Engineer: A phenylalanine on one of the target's strands lies under the first helix of our minibinder. The target is a reverse transcriptase Ty1/copia-type domain-containing protein from flowering plants.

Target sequence: MTIVCCLLAIAATKKWIIHQLDVNNAFLHGDLDEEVYMTPPPSYCTQGRPVFVDSENLYMADHSLFTLITHTSITIVLVYVDDILVAGNALPQIEFFKNHLFTHFKTKDLGSLKFFLGLEVARSSASIFLNQHKYALDILSDSGQLGARTASFPMEQHLKLSNENGPLLPDPSIYRRLVGHLIYLTITQSDIVYDVNILSQFLHAPCVPHMTAATRVLRYIKGSPSQGIFFSSSSTTQVTAYTDSDWVNCPTTYCSTTGYFIQLGTSPISWQTKKQTIVARSSAEAEYSAMAVTACELTWLKQLLTDLGISHPEPFHLYCDNQSALHIAHNPMFHERTKHIEIDCHIIRNKICSGLLKAIHTSSHEQIADIFTKALG

Starting binder: MSRRKFKLYALIYIAEIILYEMYAEIAKNEGDKSEFRFAKRQARKTRRKLRRLIRDYEREKKQ

Predicted starting complex, target first:
Amino acid sequence: MTIVCCLLAIAATKKWIIHQLDVNNAFLHGDLDEEVYMTPPPSYCTQGRPVFVDSENLYMADHSLFTLITHTSITIVLVYVDDILVAGNALPQIEFFKNHLFTHFKTKDLGSLKFFLGLEVARSSASIFLNQHKYALDILSDSGQLGARTASFPMEQHLKLSNENGPLLPDPSIYRRLVGHLIYLTITQSDIVYDVNILSQFLHAPCVPHMTAATRVLRYIKGSPSQGIFFSSSSTTQVTAYTDSDWVNCPTTYCSTTGYFIQLGTSPISWQTKKQTIVARSSAEAEYSAMAVTACELTWLKQLLTDLGISHPEPFHLYCDNQSALHIAHNPMFHERTKHIEIDCHIIRNKICSGLLKAIHTSSHEQIADIFTKALG
Amino acid sequence: MSRRKFKLYALIYIAEIILYEMYAEIAKNEGDKSEFRFAKRQARKTRRKLRRLIRDYEREKKQ
């Protein structure tokens, strides 16, 4: 998903063409001619070999990303399950790829990108807009919530859900299916990511209060079911990240919650809510864990952007609202006594020292990552 | 191997082949014989992988 958001964000700013191919009848004609005569694309120079960006091992992968960059052109191919996106700044190279793919598969050229992986895509000269409006309405319809009263927030501020909150649901499959749909909706509705993360912790043995909380998320979605992600064409390629933690968030385990939000210019490209696996002894320690997770994501994004032809020589900006954590990050004389915190500090300091990122204070009022760590009633 | 996974891997290999052939043409037009030969060698290697994938899938399907 981050690869798709990066592609759309860059395509919006660079005015890249994005075409889609449908591969419904894969391999109807297996003519494997080893000598295919290809017409050369116009205006090309050697810049390097094609880059093949895999997120996982090929035989376990659900997608693959390829790039071919010259001095004057870029061609990007994203193969994702049953769909292929071909993007770039040179229509002849895009047409070259499409025509040669057709000699091997009976593909349907869908033209400009309008619908991908269940996501609706709308493009104008000013933006690309990614949403799941029909999917949100289908969830509301299937759950009987189309006529329900809306809620202003996805979850009550001080709600404490646990494994033992009341009677078990008679049919847990209803809860599991609903939460599964909500997880998929978080692709375009980042403001419910924290809440759905909480609900996903109870899939094994859901109780009535868990279903009530899930229904409230639906009532929140009903208030703005067409909400999505906006990728402005006037955006920049400067990377900024916000990282936050909510210390001792879990009432049962006392584990903290990590949240981060990463933008390319004004375009959101990566975000997450994740429960920390180790109990932090202070808010500063919880924040270090969150910063370390975020720094790892930024490291991966640096390489992905390079592969997509985006140079970012300046440090990424990492915003944090915990002054103690920032002081520790900038002061090499400060040592943590526990091994896991020491590792996190080492990771952060190394990324600052190498020039990958710059840690910057933000006020708690301006902390965008708050929506990923807590309920904001 | 499922039909869905077979289709995905076949598409990945074909996309790879096409991109190496594009790169080979770029290298040829710039007179870079070593990169041309590299690109053609990679395309042939991937074609062999694709043939093996097809052969193994068809044999499995007969059972």
């Amino acid at each position: 998903m981050t690869i798709v958001c990066c592609l759309l964000a860059i395509a919006a700013t660079k005015k890249w063409i994005i075409h889609q191919l449908d591969v419904n009848n894969a391999f109807l004609h297996g003519d494997l001619d080893e000598e295919v005569y290809m017409t050369p694309p116009p205006s090309y120079c050697t810049q390097g070999r094609p880059v093949f960006v895999d997120s996982e091992n090929l035989y376990m992968a659900d997608h693959s990303l390829f790039t071919l960059i010259t001095h004057t052109s870029i061609t990007i191919v994203l193969v994702y399950v049953d769909d292929i996106l071909v993007a770039g700044n040179a229509l002849p190279q895009i047409e070259f790829f499409k025509n040669h793919l057709f000699t091997h598969f009976k593909t349907k050229d869908l033209g400009s990108l309008k619908f991908f992986l269940g996501l609706e895509v709308a493009r104008s000269s000013a933006s690309i807009f990614l949403n799941q409006h029909k999917y949100a309405l289908d969830i509301l319809s299937d759950s009987g919530q189309l006529g329900a009263r809306t809620a202003s927030f996805p979850m009550e501020q001080h709600l404490k859900l646990s494994n033992e909150n009341g009677p078990l649901l008679p049919d847990p499959s209803i809860y599991r299916r609903l939460v599964g749909h909500l997880i998929y909706l978080t692709i375009t509705q980042s403001d419910i990511v924290y809440d759905v993360n909480i609900l996903s912790q109870f899939l094994h043995a859901p109780c009535v209060p868990h279903m009530t909380a899930a229904t409230r998320v639906l009532r929140y979605i009903k208030g703005s079911p067409s909400q999505g992600i906006f990728f402005s064409s006037s955006s920049t390629t400067q990377v900024t990240a916000y990282t936050d933690s909510d210390w001792v968030n879990c009432p049962t385990t006392y584990c903290s919650t990590t949240g981060y939000f990463i933008q390319l210019g004004t375009s959101p490209i990566s975000w997450q809510t994740k429960k920390q696996t180790i109990v932090a002894r202070s808010s500063a320690e919880a924040e270090y864990s969150a910063m370390a997770v975020t720094a790892c994501e930024l490291t991966w994004l640096k390489q992905l952007l390079t592969d997509l032809g985006i140079s970012h020589p300046e440090p990424f900006h990492l915003y944090c609202d915990n002054q103690s954590a920032l002081h520790i990050a900038h002061n090499p004389m400060f040592h943590e006594r526990t091994k896991h915190i020491e590792i996190d500090c080492h990771i952060i300091r190394n990324k600052i020292c190498s020039g990958l990122l710059k840690a910057i204070h933000t006020s708690s009022h301006e902390q965008i990552a708050d929506i990923f760590t807590k309920a904001l009633g | 191997m499922s039909r869905r996974k077979f289709k995905l891997y076949a598409l990945i290999y074909i996309a790879e082949i096409i991109l190496y052939e594009m790169y080979a043409e770029i290298a040829k037009n710039e007179g870079d014989k070593s990169e041309f030969r590299f690109a053609k060698r990679q395309a042939r290697k991937t074609r062999r992988k694709l043939r093996r994938l097809i052969r193994d899938y068809e044999r499995e399907k007969k059972q």

Analyst: That is the target's Phe66. Every structure and outcome here is computed, and none comes from an assay.

Engineer: What does mutating the binder's alanine 10 to serine, in helix 1, do?

Analyst: It comes out ahead in the prediction and becomes the incumbent. Alanine grazes the target's Phe105, and serine also brushes Leu28. The binder's Glu25 gains contact with the target's Pro40, but such light touches explain little.

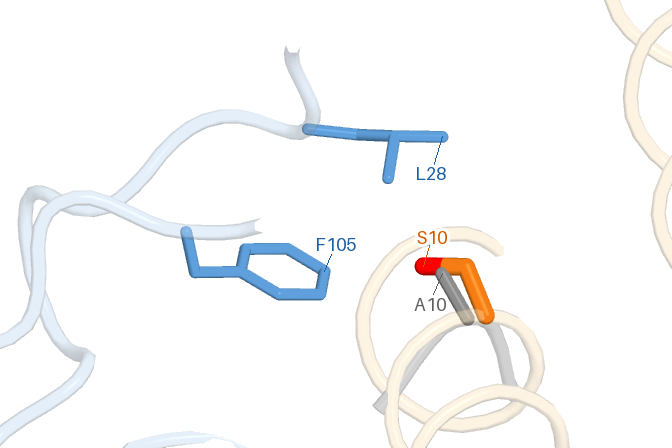
Alanine 10 to serine near Leu28 and Phe105, with the old side chain gray, the new orange and target residues blue. These views use one predicted model apiece and draw its polar contacts as dashes; the discussion ignores those that don't recur across predictions.

Engineer: And isoleucine 12 to glutamine, glutamate 16 to glutamine, glutamate 30 to aspartate and, in helix 2, arginine 47 to lysine?

Analyst: Together they are predicted to boost binding, and all stay. Gln12 keeps the target's Phe66, gives up Tyr59 and Val79, and hydrogen-bonds to Ser64. Gln16 trades a hydrogen bond to the target's Ser55 for packing against Phe52. Asp30 bonds to the target's Ser43 and Thr46 backbone, while position 47 remains peripheral. Better polar pairing may help, though no mutation is isolated.

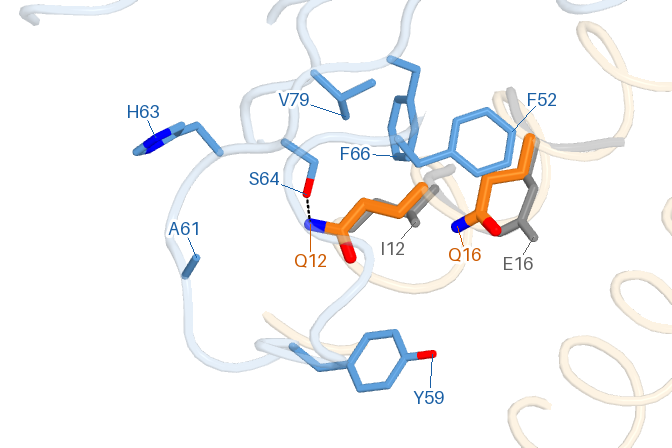
Isoleucine 12 and glutamate 16 to glutamine, near Phe52, Ser64 and Phe66.

Engineer: What about asparagine 29 to alanine and, in the binder's loop, aspartate 32 to methionine?

Analyst: This design scores above the incumbent and replaces it. Ala29 rests on the target's Ser43, which asparagine only brushed, perhaps because a smaller side chain fits closer. Met32, like aspartate, merely skims the target's Thr46, and now Gln47 too.

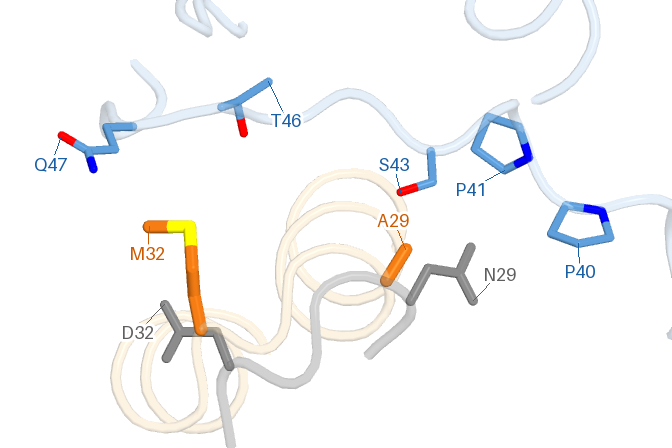
Asparagine 29 to alanine and aspartate 32 to methionine, near Ser43 and Thr46.

Engineer: Leucine 8 to alanine with leucine 19 to arginine, both in helix 1?

Analyst: The pair scores far below the incumbent and is dropped. No reliable binding arrangement emerges. Leu8 lies against the target's Asp62, and Leu19 among Phe52, Phe66, Val77 and Phe97. Burying a charge there is probably costly, but the shortened side chain could also matter.

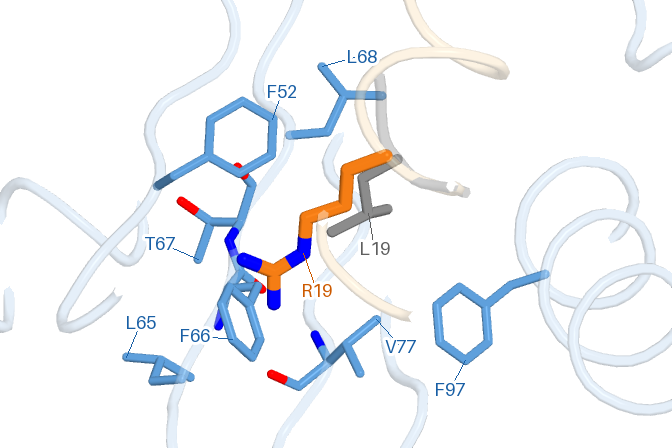
Leucine 19 to arginine, overlaid on the earlier pose near Phe66, Val77 and Phe97.

Engineer: Serine 10 to proline, glutamate 21 to aspartate and glutamate 35 to alanine?

Analyst: They come out behind in the prediction, so the incumbent stays. Pro10 adds packing on the target's Ala26, Phe27, Leu28 and Phe105, but proline can distort a helix. The binder shifts, and its Lys7 loses its hydrogen bonds and salt bridge. Ala35, in helix 2, forfeits a salt bridge to the target's Arg49; position 21 still grazes Phe96.

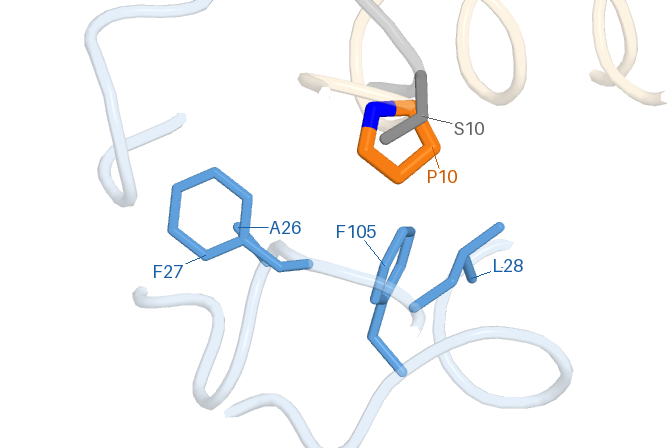
Serine 10 to proline near Phe27 and Phe105, with the old binder overlaid on the new pose.

Engineer: Arginine 3 to glutamine, at the start of helix 1?

Analyst: It scores level with the incumbent and is not kept. Arginine leans on the target's Phe27 and glutamine finds no lasting partner, so that contact seems dispensable.

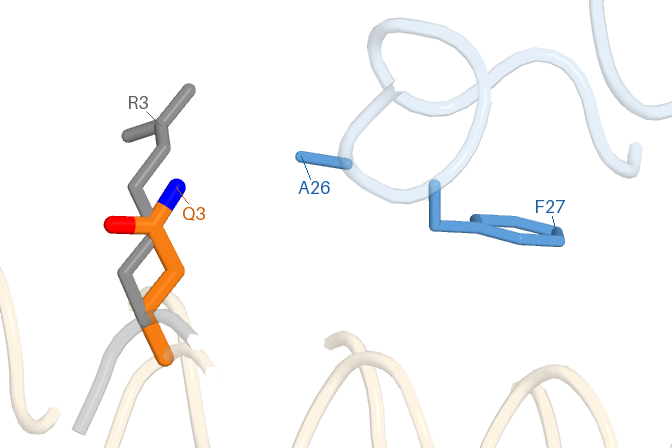
Arginine 3 to glutamine, near Ala26 and Phe27.

Engineer: And nearby, lysine 5 to arginine?

Analyst: Predicted binding is about unchanged, and lysine stays. Neither side chain consistently touches the target, and the positive charge is preserved.

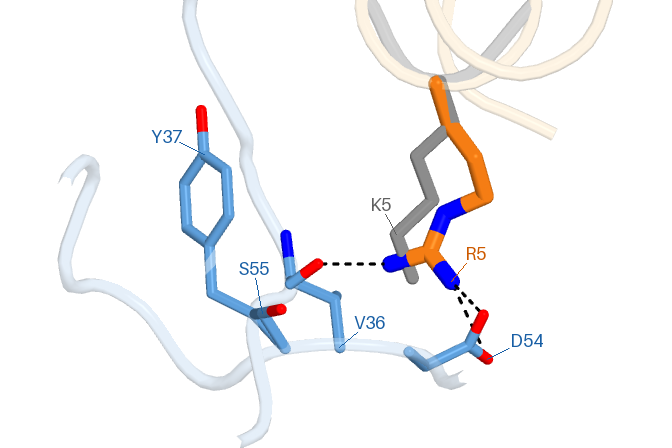
Lysine 5 to arginine near Tyr37 and Asp54, with the old binder overlaid on the new pose.

Engineer: Arginine 4 to lysine, isoleucine 18 to phenylalanine, glutamate 21 to lysine and isoleucine 54 to valine?

Analyst: These are predicted to diminish binding sharply and are discarded. The binder has no convincing placement. Its Ile18 nestles among the target's Phe96, Phe97, His100 and Leu101, where a ring may be too bulky. Arg4 and Glu21 touch only lightly, and Ile54, in helix 2, meets the target's Leu28. Any of these mutations could contribute.

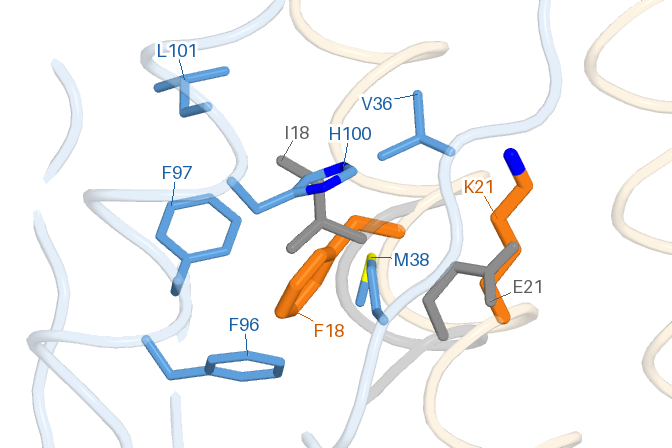
Isoleucine 18 to phenylalanine and glutamate 21 to lysine, near Met38, Phe96 and Phe97.

Engineer: Arginine 3 to glutamine again, with alanine 29 to leucine and leucine 50 to tyrosine?

Analyst: The design scores below the incumbent and is set aside. Leu29 meets the target's Pro40 instead of Ser43. Tyr50 still covers the target's Leu32, but its helix 2 neighbours lose contacts with Leu32 and Leu28. Gln3 was neutral alone, so I suspect the added bulk.

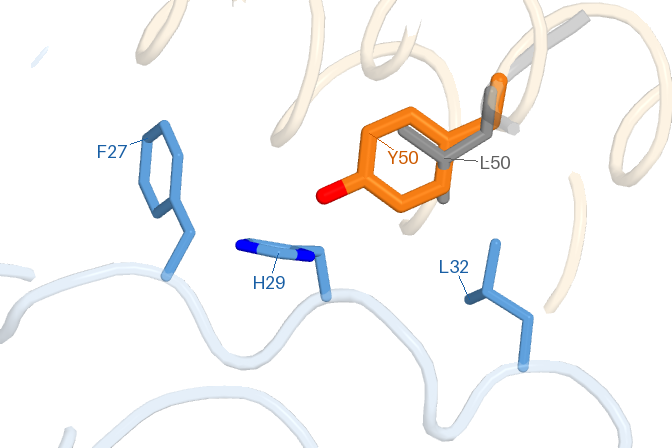
Leucine 50 to tyrosine, near Phe27 and Leu32.

Engineer: Along helix 1, leucine 11 to phenylalanine, alanine 15 to serine, isoleucine 18 to leucine and glutamate 21 to glutamine?

Analyst: That comes out far behind in the prediction, and none stays. Phe11 swaps the target's Val79 for Ala26, Leu18 loses Phe96, and Gln21 reaches Met38. Ser15 puts a hydroxyl against the target's Phe66 and Phe97. Altered shapes and a polar group may together spoil a close hydrophobic fit.

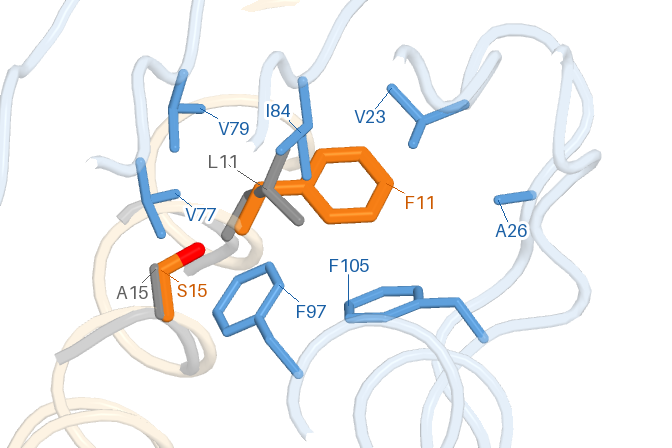
Leucine 11 to phenylalanine and alanine 15 to serine, near Val23, Phe97 and Phe105.

Engineer: Two charge reversals in that helix, lysine 7 to glutamate and glutamate 25 to lysine?

Analyst: Predicted binding is greatly diminished, so both are dropped. Lys7 hydrogen-bonds to the backbone of the target's Val23 and Asn24 and pairs with Asp82. Glutamate loses those bonds and sets negative charge beside Asp82, the likely problem, though untested alone. Position 25 moves from brushing the target's Pro40 to lying on Phe96.

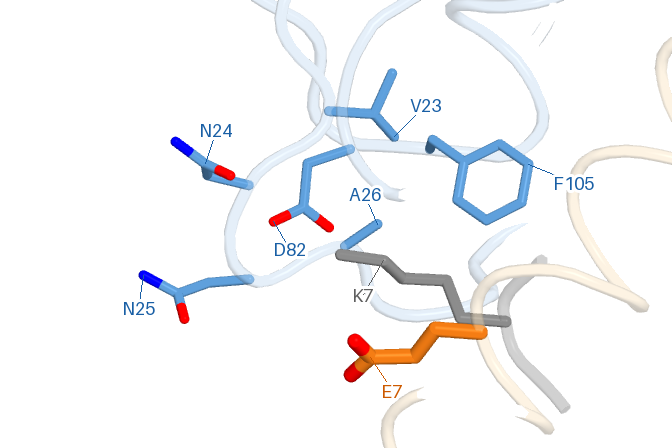
Lysine 7 to glutamate, near Val23, Asn24 and Asp82.

Engineer: Arginine 4 to tyrosine, isoleucine 14 to methionine and methionine 22 to leucine?

Analyst: This design comes out ahead in the prediction and takes over. Tyr4 packs against the target's Val81, which arginine only skimmed. Met14 adds the target's Leu101 to His104 and Phe105. Leu22 exchanges the target's Phe97 for Pro41, keeping Leu68, Gln93 and Phe96. Fuller hydrophobic coverage along helix 1 is a plausible shared cause.

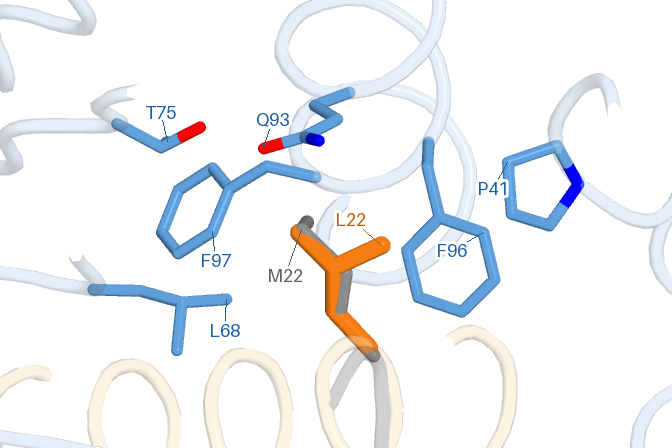
Methionine 22 to leucine, near Pro41, Leu68 and Phe96.

Engineer: Alanine 15 to arginine by itself?

Analyst: It scores far below the incumbent and is rejected. No dependable complex is predicted. Alanine's methyl sits against the target's Phe66 and Phe97, apparently leaving little room for a long, charged chain.

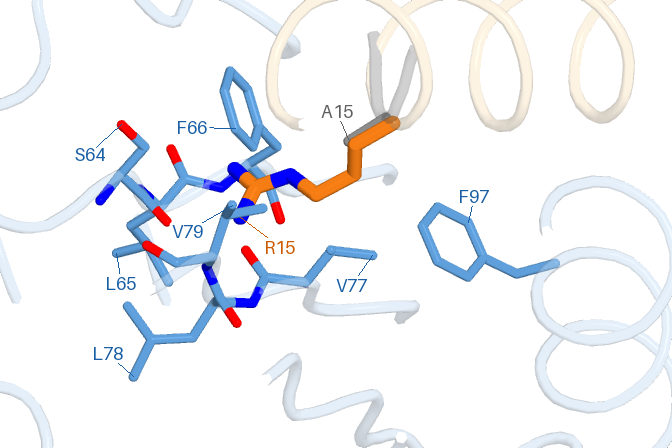
Alanine 15 to arginine, overlaid on the earlier pose near Phe66 and Phe97.

Engineer: And leucine 19 to arginine alone?

Analyst: It is predicted to diminish binding severely, so leucine stays. Again the binder finds no reliable position. This mutation suffices without alanine at position 8, presumably because the target's Phe66, Val77 and Phe97 offer no countercharge.

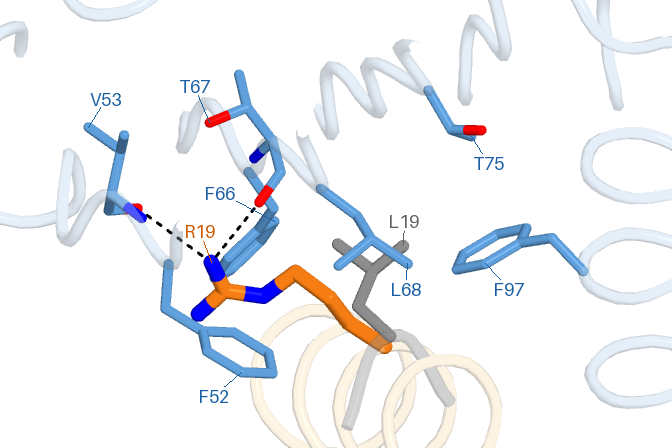
Leucine 19 to arginine, near Phe66 and Phe97.

Engineer: Methionine 14 to histidine, tyrosine 23 to leucine, isoleucine 26 to histidine and aspartate 30 to asparagine?

Analyst: The set comes out far behind in the prediction and is discarded. The binder shifts: His14 loses the target's Leu101, Leu23 loses Arg49, and Asn30 loses Thr46. His26 settles on the target's Thr70, which isoleucine only brushed, but that seemingly cannot offset the losses along helix 1.

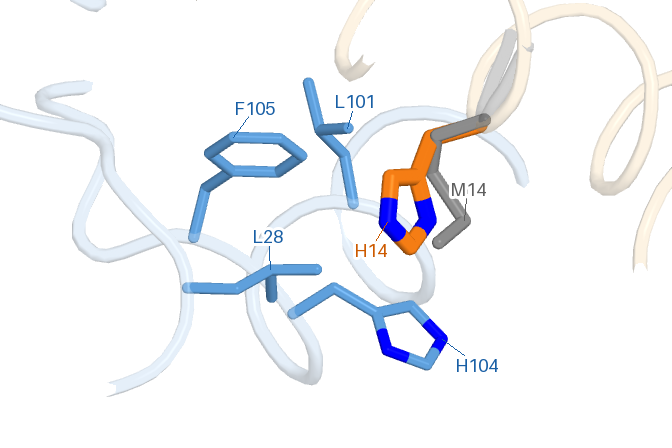
Methionine 14 to histidine near Leu101 and Phe105, with the old binder overlaid on the new pose.

Engineer: Leucine 11 to lysine with leucine 22 to tyrosine?

Analyst: They score far below the incumbent, which stays. Lys11 leaves the target's Phe105 and bonds to the Val81 backbone; Tyr22 leaves Pro41 and bonds to Gln93. The binder moves, its Lys7 loses its backbone bonds, and its Gln12 slips off the target's Phe66. The new hydrogen bonds apparently cannot repay the disrupted fit.

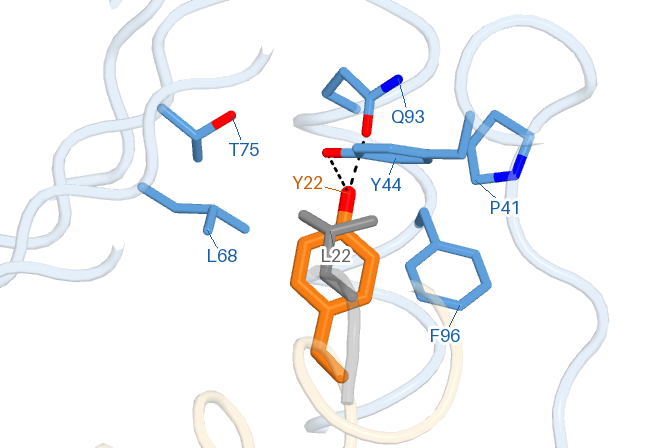
Leucine 22 to tyrosine, near Leu68, Gln93 and Phe96.

Engineer: Which design is best overall?

Analyst: The incumbent that introduced Tyr4, Met14 and Leu22. It also carries Ser10, Gln12, Gln16, Ala29, Asp30, Met32 and Lys47, and scores far above the start, with a confidently predicted interface.

Final binder: MSRYKFKLYSLQYMAQIILYELYAEIAKADGMKSEFRFAKRQARKTKRKLRRLIRDYEREKKQ

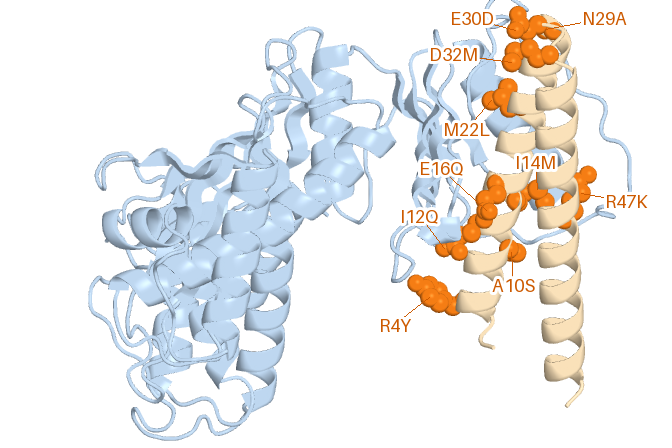
The whole final complex, with the target pale blue, the binder pale orange and side chains changed from the start as orange spheres.

Engineer: So what does this target want?

Analyst: The predictions favor a hydrophobic stripe on helix 1: Leu11 and Met14 against the target's Phe105, small Ala15 and aliphatic Leu19 against Phe66 and Phe97, and Ile18 and Leu22 against Phe96. Around it, they favor positive Lys7 beside the target's Asp82, Gln12 bonding to Ser64, Tyr4 on Val81 and small Ala29 on Ser43. Binder positions 3 and 5 look tolerant. The clearest thing to avoid is arginine at 15 or 19. Combined mutations also caution against negative charge at 7, proline at 10, lysine at 11, and aromatic rings at 11, 18 or 22.